# A nanobody against acyl-coenzyme A thioesterase THEM4

On the acyl-coenzyme A thioesterase THEM4 from Bacillota, this nanobody covers a surface of strands bearing charged side chains, an acidic turn, and a proline-containing loop at the end of a helix.

Target sequence: MEYRITKVQNSAADCFVCGVENESGLKARFYELEDGSLGALVTFQPIHQSYPGRVHGGAITALLDEAIGRAVQIPEPDSWGVTGDLEIKFKQPVPYGVPLRLHCRLIQNKRLLFSGEGRLYLPDGTLAAVATARYRKLALSQIAEFSPDGRDWSPHPREDDPETLDLPPWA

Starting nanobody: QLQLVESGGGLVQAGGSMRLSCAASGFNSDMLVGWHRQAPGKQRELVAKIYGDSTDYDDSVKGRFTISRDNTKNTVYLQMNSLKVEDTAVYYCAAFEYEGSGPTLYWGQGTQVTVSS

Co-folded model of the target and the binder:
């Protein structure tokens, strides 16, 4: 399905997952979608391997942890998720060197807590990994590196940011 | 199913003001409500959204548009000030529910806003 992008979410400089300047990081890009879900694009690199040809399960876990937590920013731009629990199921080997797509959404959103689900897809649309996670809320304004006026916390727009994402139907 | 009805659109001169209303059969407090617009020949874009007391705006309308809700009337408003010709579009109300058996997105029919020079 084609999902319209409504906003490019902010990235940090040095975060392992989103950091635009982290030479060891995943450099994932996160997009808010018209249906209230979150999409992401990532290309893992050979430095993220577990062994030749396969991405480390820990790198996949880090990606899904951040992505699911970011979904709360769609209804609540000043909220940040501090991970309480995360469960992940690895369904297929994940290659590096090719663009992959991620889809996340909130399942529940309470005053102090939220939960969500994230799905990582291979280029052909096969489900490679799925995670569920629960988070405690923290205000972004309470974290210095994520202040609204912070130089490192911004969209970092790119000419190749898409207007839509093609993702497998959620159901 | 939730039904959304937009009203308040029409013709207005540049620099003017207008308030759009989105009435629902029943908003619950866990719904994300957004105003979208589609200008002729352009892609639909999110203009403003509200969830509880949390609001967010597209940069093109910050400082000019205000989204608000009145829970006693099941209505979400878009107050549009300092209108520009570029604000001419069909404006749609949308609501998204985060709880229940799965995410559901509801759309209104839209209301035309025309800003004349």
């Amino acid at each position: 399905m084609e999902y319209r992008i409504t906003k490019v979410q902010n990235s940090a400089a040095d975060c392992f997952v989103c950091g635009v300047e982290n030479e060891s990081g995943l450099k994932a890009r996160f997009y808010e979608l018209e249906d209230g879900s979150l999409g992401a694009l990532v290309t893992f690199q050979p430095i993220h391997q577990s062994y030749p040809g396969r991405v480390h399960g820990g790198a996949i876990t880090a990606l899904l942890d951040e992505a699911i937590g970011r979904a709360v920013q769609i209804p609540e731009p000043d909220s940040w998720g501090v991970t309480g629990d995360l469960e992940i199921k690895f369904k297929q080997p994940v290659p590096y060197g090719v663009p992959l797509r991620l889809h996340c959404r909130l399942i529940q959103n309470k005053r102090l807590l939220f939960s969500g689900e994230g799905r990582l897809y291979l280029p052909d649309g096969t489900l490679a990994a799925v995670a569920t996670a629960r988070y405690r809320k923290l205000a972004l304004s309470q974290i210095a590196e994520f202040s609204p006026d912070g130089r490192d916390w911004s969209p970092h727009p790119r000419e190749d940011d898409p207007e839509t994402l093609d993702l497998p139907p959620w159901a | 199913q939730l039904q959304l009805v937009e009203s308040g659109g029409g013709l207005v001169q540049a620099g003017g003001s207008m308030r759009l209303s989105c009435a629902a059969s029943g908003f619950n407090s866990d719904m994300l409500v957004g105003w979208h617009r589609q200008a002729p020949g352009k892609q639909r874009e999110l203009v403003a959204k509200i969830y509880g007391d949390s609001t967010d705006y597209d940069d093109s309308v910050k400082g000019r548009f205000t989204i608000s809700r009145d829970n006693t009337k099941n209505t979400v408003y878009l107050q549009m000030n300092s209108l520009k010709v570029e604000d001419t579009a069909v404006y749609y109300c949308a609501a998204f529910e985060y709880e229940g058996s799965g995410p559901t997105l509801y759309w209104g029919q839209g209301t035309q806003v025309t800003v004349s020079s």

All structures and outcomes here are computed rather than measured, and real binding may differ. Numbering runs sequentially along each chain and follows no antibody scheme.

In the starting design, CDR1 and CDR2 meet the target around Pro75, while CDR3 reaches from the target's Glu34–Gly36 turn to its Arg105 and Leu106. Framework residues add contacts with target Arg4, Thr6 and Glu34. Every change is in the binder, and each mutant is built on and compared with the reference, the best design so far.

## Lys49→Tyr + Ser54→Tyr

These changes are predicted to hurt binding severely. Lys49 forms a salt bridge with target Glu32 and hydrogen-bonds to the backbone of target Ile74, while Ser54 bonds to that of target Pro75. The mutant cannot be placed reliably, but tyrosine lacks the charge for that bridge.

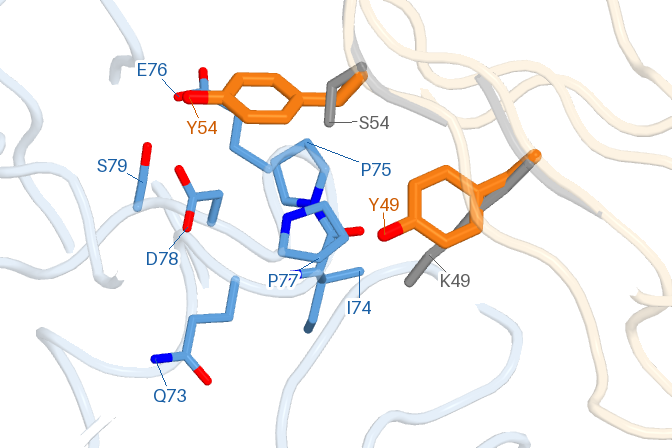
Lys49→Tyr + Ser54→Tyr overlaid on the reference pose, with old side chains gray, new ones orange and target Gln73–Ser79 blue. Dashes in these pictures mark polar contacts in a single prediction; the discussion ignores those that don't recur across predictions.

## Lys49→Met + Tyr98→Phe

This mutant is likely a far poorer binder than the reference. Tyr98 rests against target Pro75 and Leu106 and hydrogen-bonds to the backbone of target Gly36. The new contacts are uncertain, and losing either the tyrosine hydroxyl or the lysine charge could be responsible.

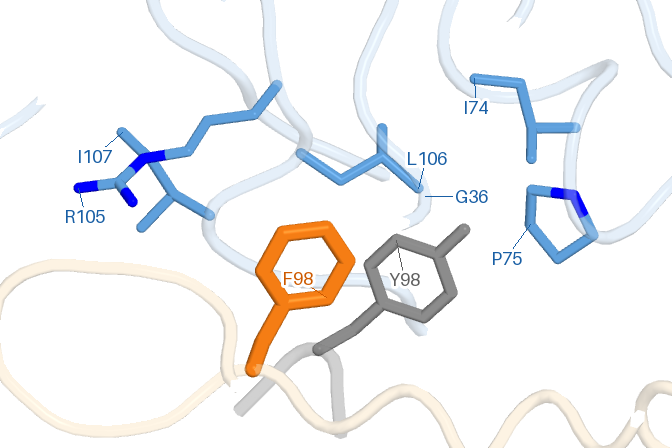
Tyr98→Phe overlaid on the reference pose, near target Gly36, Pro75 and Leu106.

## Leu32→Trp + Pro103→Asp

Modelled binding after these changes is far worse. Leu32 ordinarily lies against target Pro75, and Pro103 against target Arg105. No dependable complex emerges; tryptophan may crowd its site, or replacing proline may loosen CDR3.

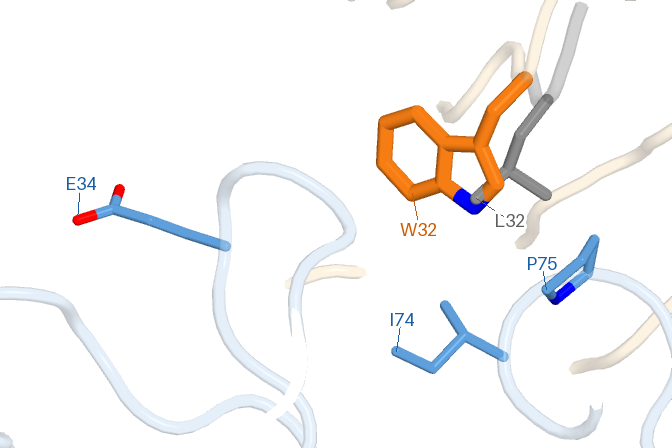
Leu32→Trp beside target Glu34, Ile74 and Pro75.

## Ser54→Leu + Glu99→Lys

This mutant is expected to bind much less tightly. Its placement is unresolved, but leucine lacks serine's hydroxyl for bonding to target Pro75, and lysine puts a like charge where Glu99 pairs with target Lys110.

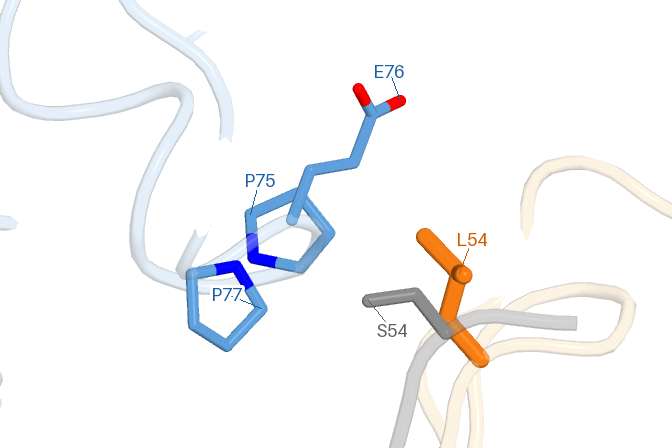
Ser54→Leu beside target Pro75, Glu76 and Pro77.

## Leu32→Phe + Leu105→Ile

This pair probably impairs binding greatly. The leucines contact target Pro75 and Asp35, respectively, and their replacements have no trustworthy position. Both sites stay hydrophobic, which suggests a problem of shape.

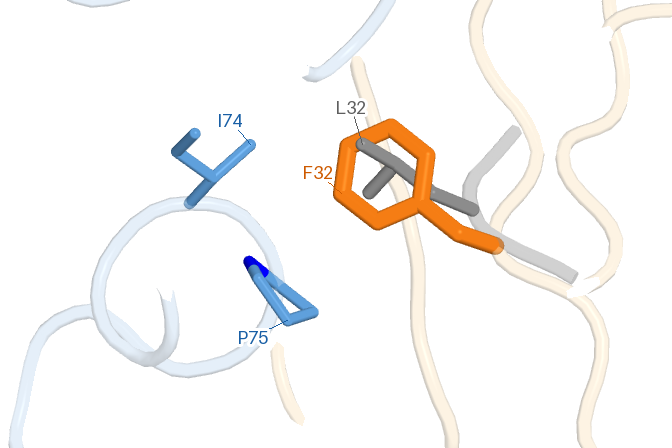
Leu32→Phe beside target Ile74 and Pro75.

## Asp56→Gly + Leu105→Trp

Predicted affinity is far lower than the reference's. Asp56 forms a salt bridge with target Lys7 and leans on target Pro77, using a side chain that glycine lacks. Tryptophan may also be too bulky beside target Asp35, though the mutant's arrangement is uncertain.

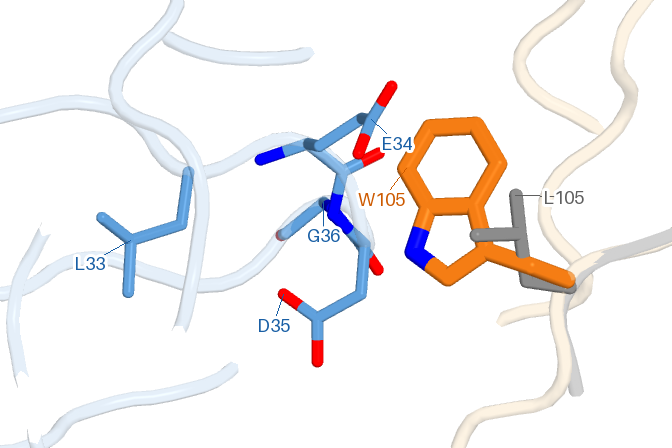
Leu105→Trp overlaid on the reference pose, near target Leu33–Gly36.

## Phe96→Val + Tyr98→Trp

These changes are predicted to help binding greatly. Val96 keeps phenylalanine's contacts with target Asp35 and Gly36. Trp98, a hydrogen-bond donor like tyrosine, retains the bond to target Gly36 and the packing against target Pro75 and Leu106.

Nearby, the Gly100 backbone gains a hydrogen bond to target Arg105, Pro103 reaches target Asp35, and Leu105 reaches target Glu34, while Glu99 loses its bridge to target Lys110. CDR3 may settle more snugly, although this comparison cannot credit either change alone. Both carry forward in the new reference.

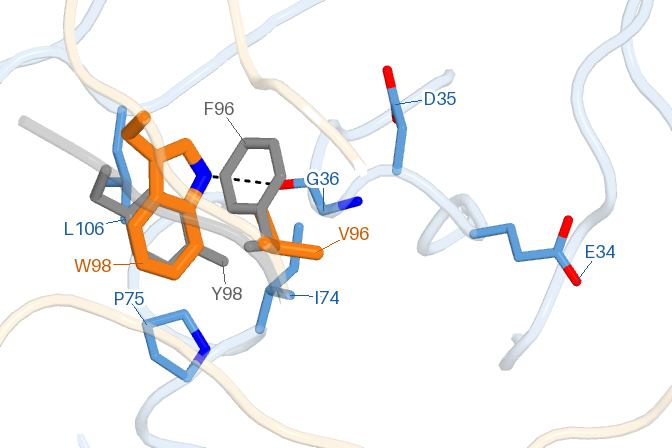
Phe96→Val + Tyr98→Trp among target Glu34–Gly36, Pro75 and Leu106.

## Leu32→Ile + Tyr51→Phe

This mutant is likely a poorer binder than the reference. Ile32 sits against target Ile74 and Pro75, which leucine now only grazes. Phe51 still covers target Pro75 and Glu76 but loses tyrosine's hydrogen bond to target Asn109. Ser54's bond to target Pro75 and Pro103's contact with target Arg105 also disappear, and the losses apparently outweigh the closer packing.

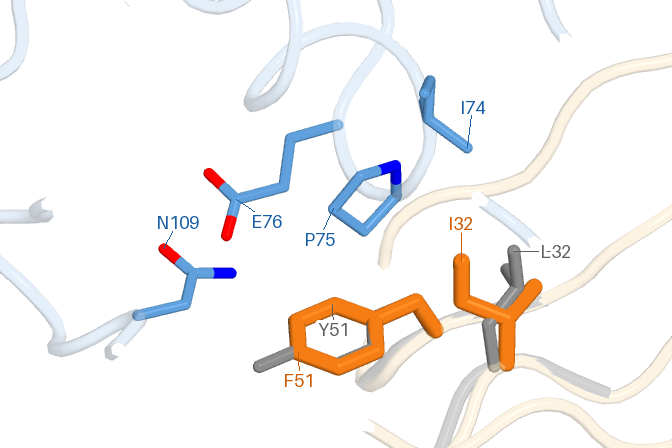
Leu32→Ile + Tyr51→Phe beside target Ile74–Glu76 and Asn109.

## Leu32→Thr + Lys49→Pro

Computed binding after these changes is far worse, and no clear binding mode emerges. Proline cannot reproduce lysine's bonds to target Glu32 and Ile74 and may distort the backbone. Threonine offers less hydrophobic surface near target Pro75.

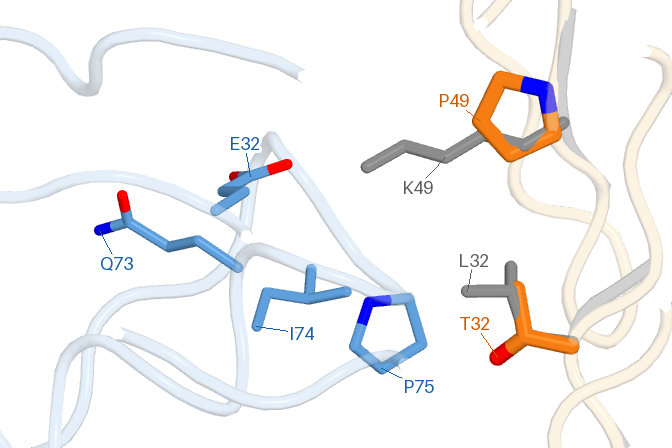
Leu32→Thr + Lys49→Pro overlaid on the reference pose, near target Glu32 and Gln73–Pro75.

## Lys49→Met + Asp56→Asn

This mutant is expected to bind much less tightly. Both changes roughly preserve size but remove the charges that pair with target Glu32 and Lys7. That suggests at least one salt bridge matters, though there is no reliable structure to confirm it.

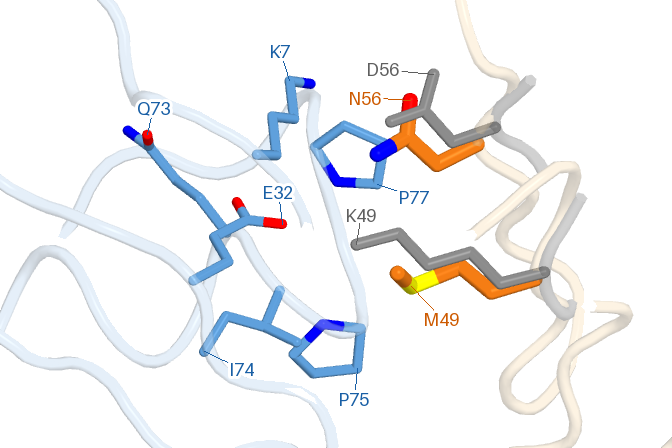
Lys49→Met + Asp56→Asn near target Lys7, Glu32, Ile74 and Pro77.

## Trp98→Ser + Gly102→Arg

This pair probably weakens binding sharply. Serine seems too small to span target Gly36, Pro75 and Leu106, and arginine adds bulk and positive charge where Gly102 skims target Arg105 and Trp170. The resulting geometry is uncertain.

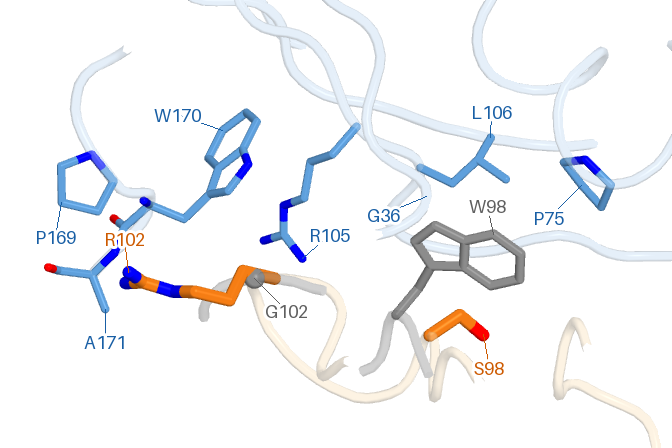
Trp98→Ser + Gly102→Arg overlaid on the reference pose, near target Gly36, Pro75, Arg105, Leu106 and Trp170.

## Tyr51→Gly + Ser101→Gly

Predicted affinity is far lower. Gly51 scarcely reaches target Pro75 and gives up target Glu76 and Asn109, while Gly101 loses serine's faint contacts with target Arg105, Trp170 and Ala171. Hydrogen bonds from Ser54 to target Pro75 and from Gly100 to target Arg105 also vanish, perhaps because the loops become more flexible.

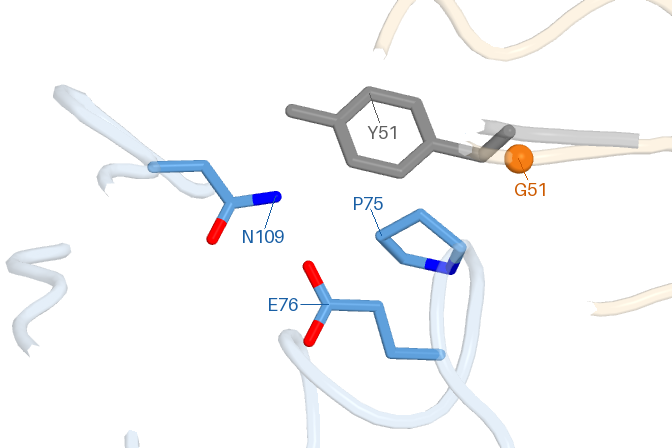
Tyr51→Gly beside target Pro75, Glu76 and Asn109.

## Tyr51→Glu + Trp98→Leu

These changes are predicted to hurt binding badly. They remove both rings that flank target Pro75, along with the groups that bond to target Asn109 and Gly36. That may be why the mutant finds no convincing fit.

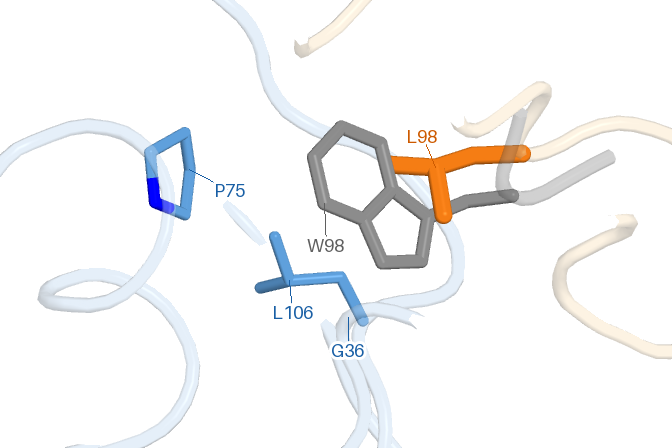
Trp98→Leu overlaid on the reference pose, near target Gly36, Pro75 and Leu106.

## Leu32→Tyr + Leu105→Phe

This mutant is likely a far poorer binder. Leu32 brushes target Ile74 and Pro75, and Leu105 lies against target Glu34 and Asp35. Rigid rings may fit these sites badly, but the model is too uncertain to show how.

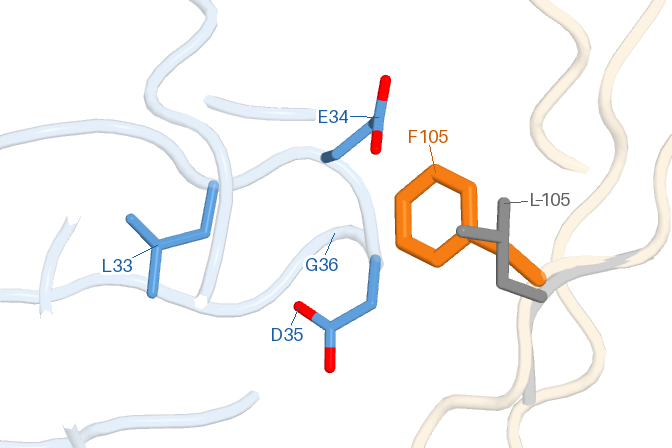
Leu105→Phe overlaid on the reference pose, near target Leu33–Gly36.

## Val96→Gln + Gly102→Trp

Modelled binding after these changes is far worse, with no settled orientation. Glutamine is longer and more polar than the valine against target Asp35 and Gly36, and tryptophan may overfill the space near target Arg105 and Trp170.

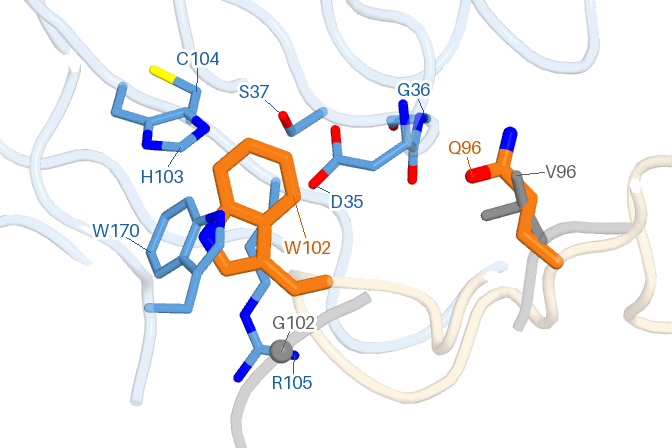
Val96→Gln + Gly102→Trp overlaid on the reference pose, near target Asp35, Gly36, Arg105 and Trp170.

## Tyr51→Glu + Ser101→Phe

This mutant is expected to bind much less tightly. Its contacts cannot be assigned, but glutamate may repel target Glu76, against which tyrosine's ring rests. Phenylalanine also needs more room than Ser101, which lightly touches the target's C-terminal end.

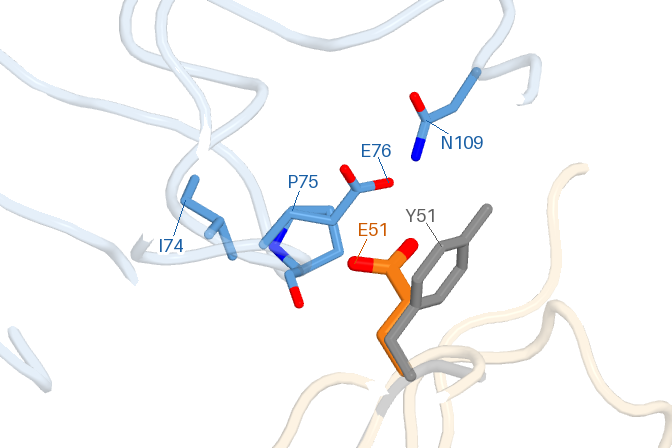
Tyr51→Glu overlaid on the reference pose, near target Ile74–Glu76 and Asn109.

## Ser101→Thr + Gly102→Ser

This pair probably impairs binding greatly. Thr101 takes over Gly100's backbone hydrogen bond to target Arg105, and Ser102 stays peripheral. Gln43 gains a hydrogen bond to target Glu163 and Trp98 gains packing against target Gly36, while Pro103 loses contact with target Trp170. These exchanges do not explain so large a decline.

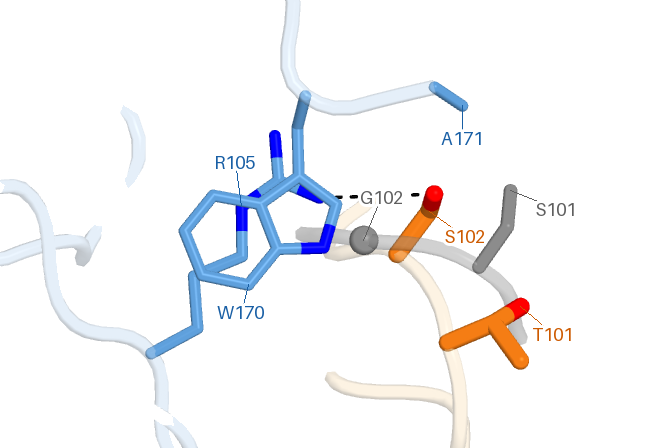
Ser101→Thr + Gly102→Ser beside target Arg105, Trp170 and Ala171.

## Trp98→Tyr + Gly100→Glu

Predicted affinity is higher than the reference's. Tyr98 keeps the hydrogen bond to target Gly36 and the contacts with target Pro75 and Leu106, and now also packs against that glycine. Glu100 retains the backbone bond to target Arg105 and Glu99 adds another, while Ser54 loses its bond to target Pro75.

A negative charge may suit the neighbourhood of this arginine, although no salt bridge appears and neither change is tested alone. Both are kept.

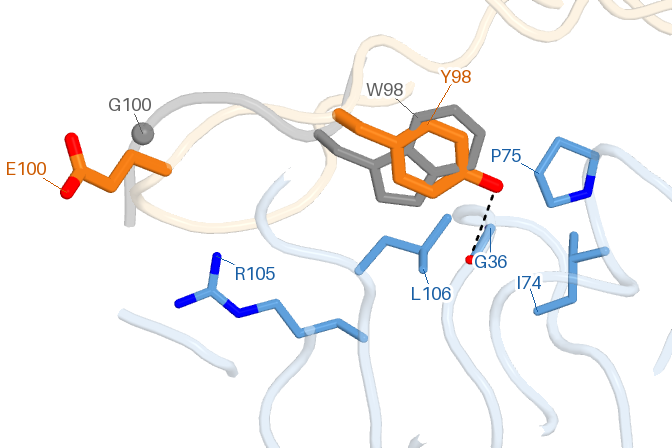
Trp98→Tyr + Gly100→Glu among target Gly36, Pro75, Arg105 and Leu106.

## The resulting interface

The last mutant is the best overall, with a confidently modelled interface and far better predicted binding than the start. Because position 98 returns to tyrosine, the net difference is Phe96→Val + Gly100→Glu.

Final nanobody: QLQLVESGGGLVQAGGSMRLSCAASGFNSDMLVGWHRQAPGKQRELVAKIYGDSTDYDDSVKGRFTISRDNTKNTVYLQMNSLKVEDTAVYYCAAVEYEESGPTLYWGQGTQVTVSS

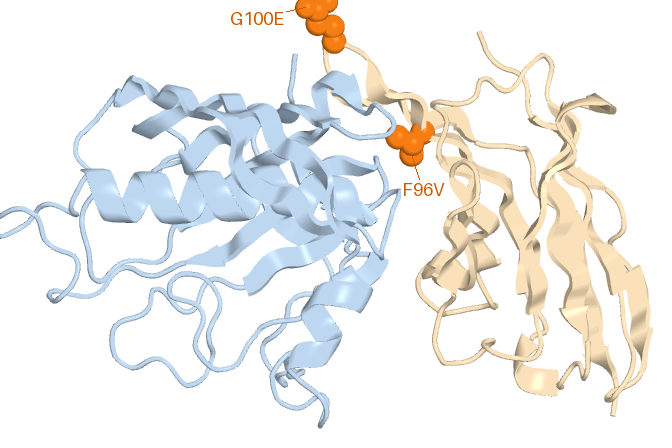
The final complex, with the target pale blue, the binder pale orange and the side chains from Phe96→Val + Gly100→Glu as orange spheres.

## What this target wants from a binder

The predictions favor aromatic hydrogen-bond donors around target Pro75: Tyr51 reaching target Asn109, and tyrosine or tryptophan at binder position 98 reaching target Gly36. They also favor keeping complementary charges, with binder Lys49, Asp56 and Arg44 facing target Glu32, Lys7 and Glu34, respectively, although Arg44 is never varied.

In CDR3, the preferred combination sets compact Val96 and Leu105 against the target's acidic turn, with Pro103 and the Glu99–Glu100 backbone engaging target Arg105. Ser54's hydrogen bond and Glu99's salt bridge appear dispensable.

Since all changes come in pairs, rules for single positions remain inferences. With that limit, the predictions argue against neutralizing binder position 49 or 56, removing the ring or its donor at 51 or 98, placing aromatics at 32 or 105, and enlarging Ser101 or Gly102.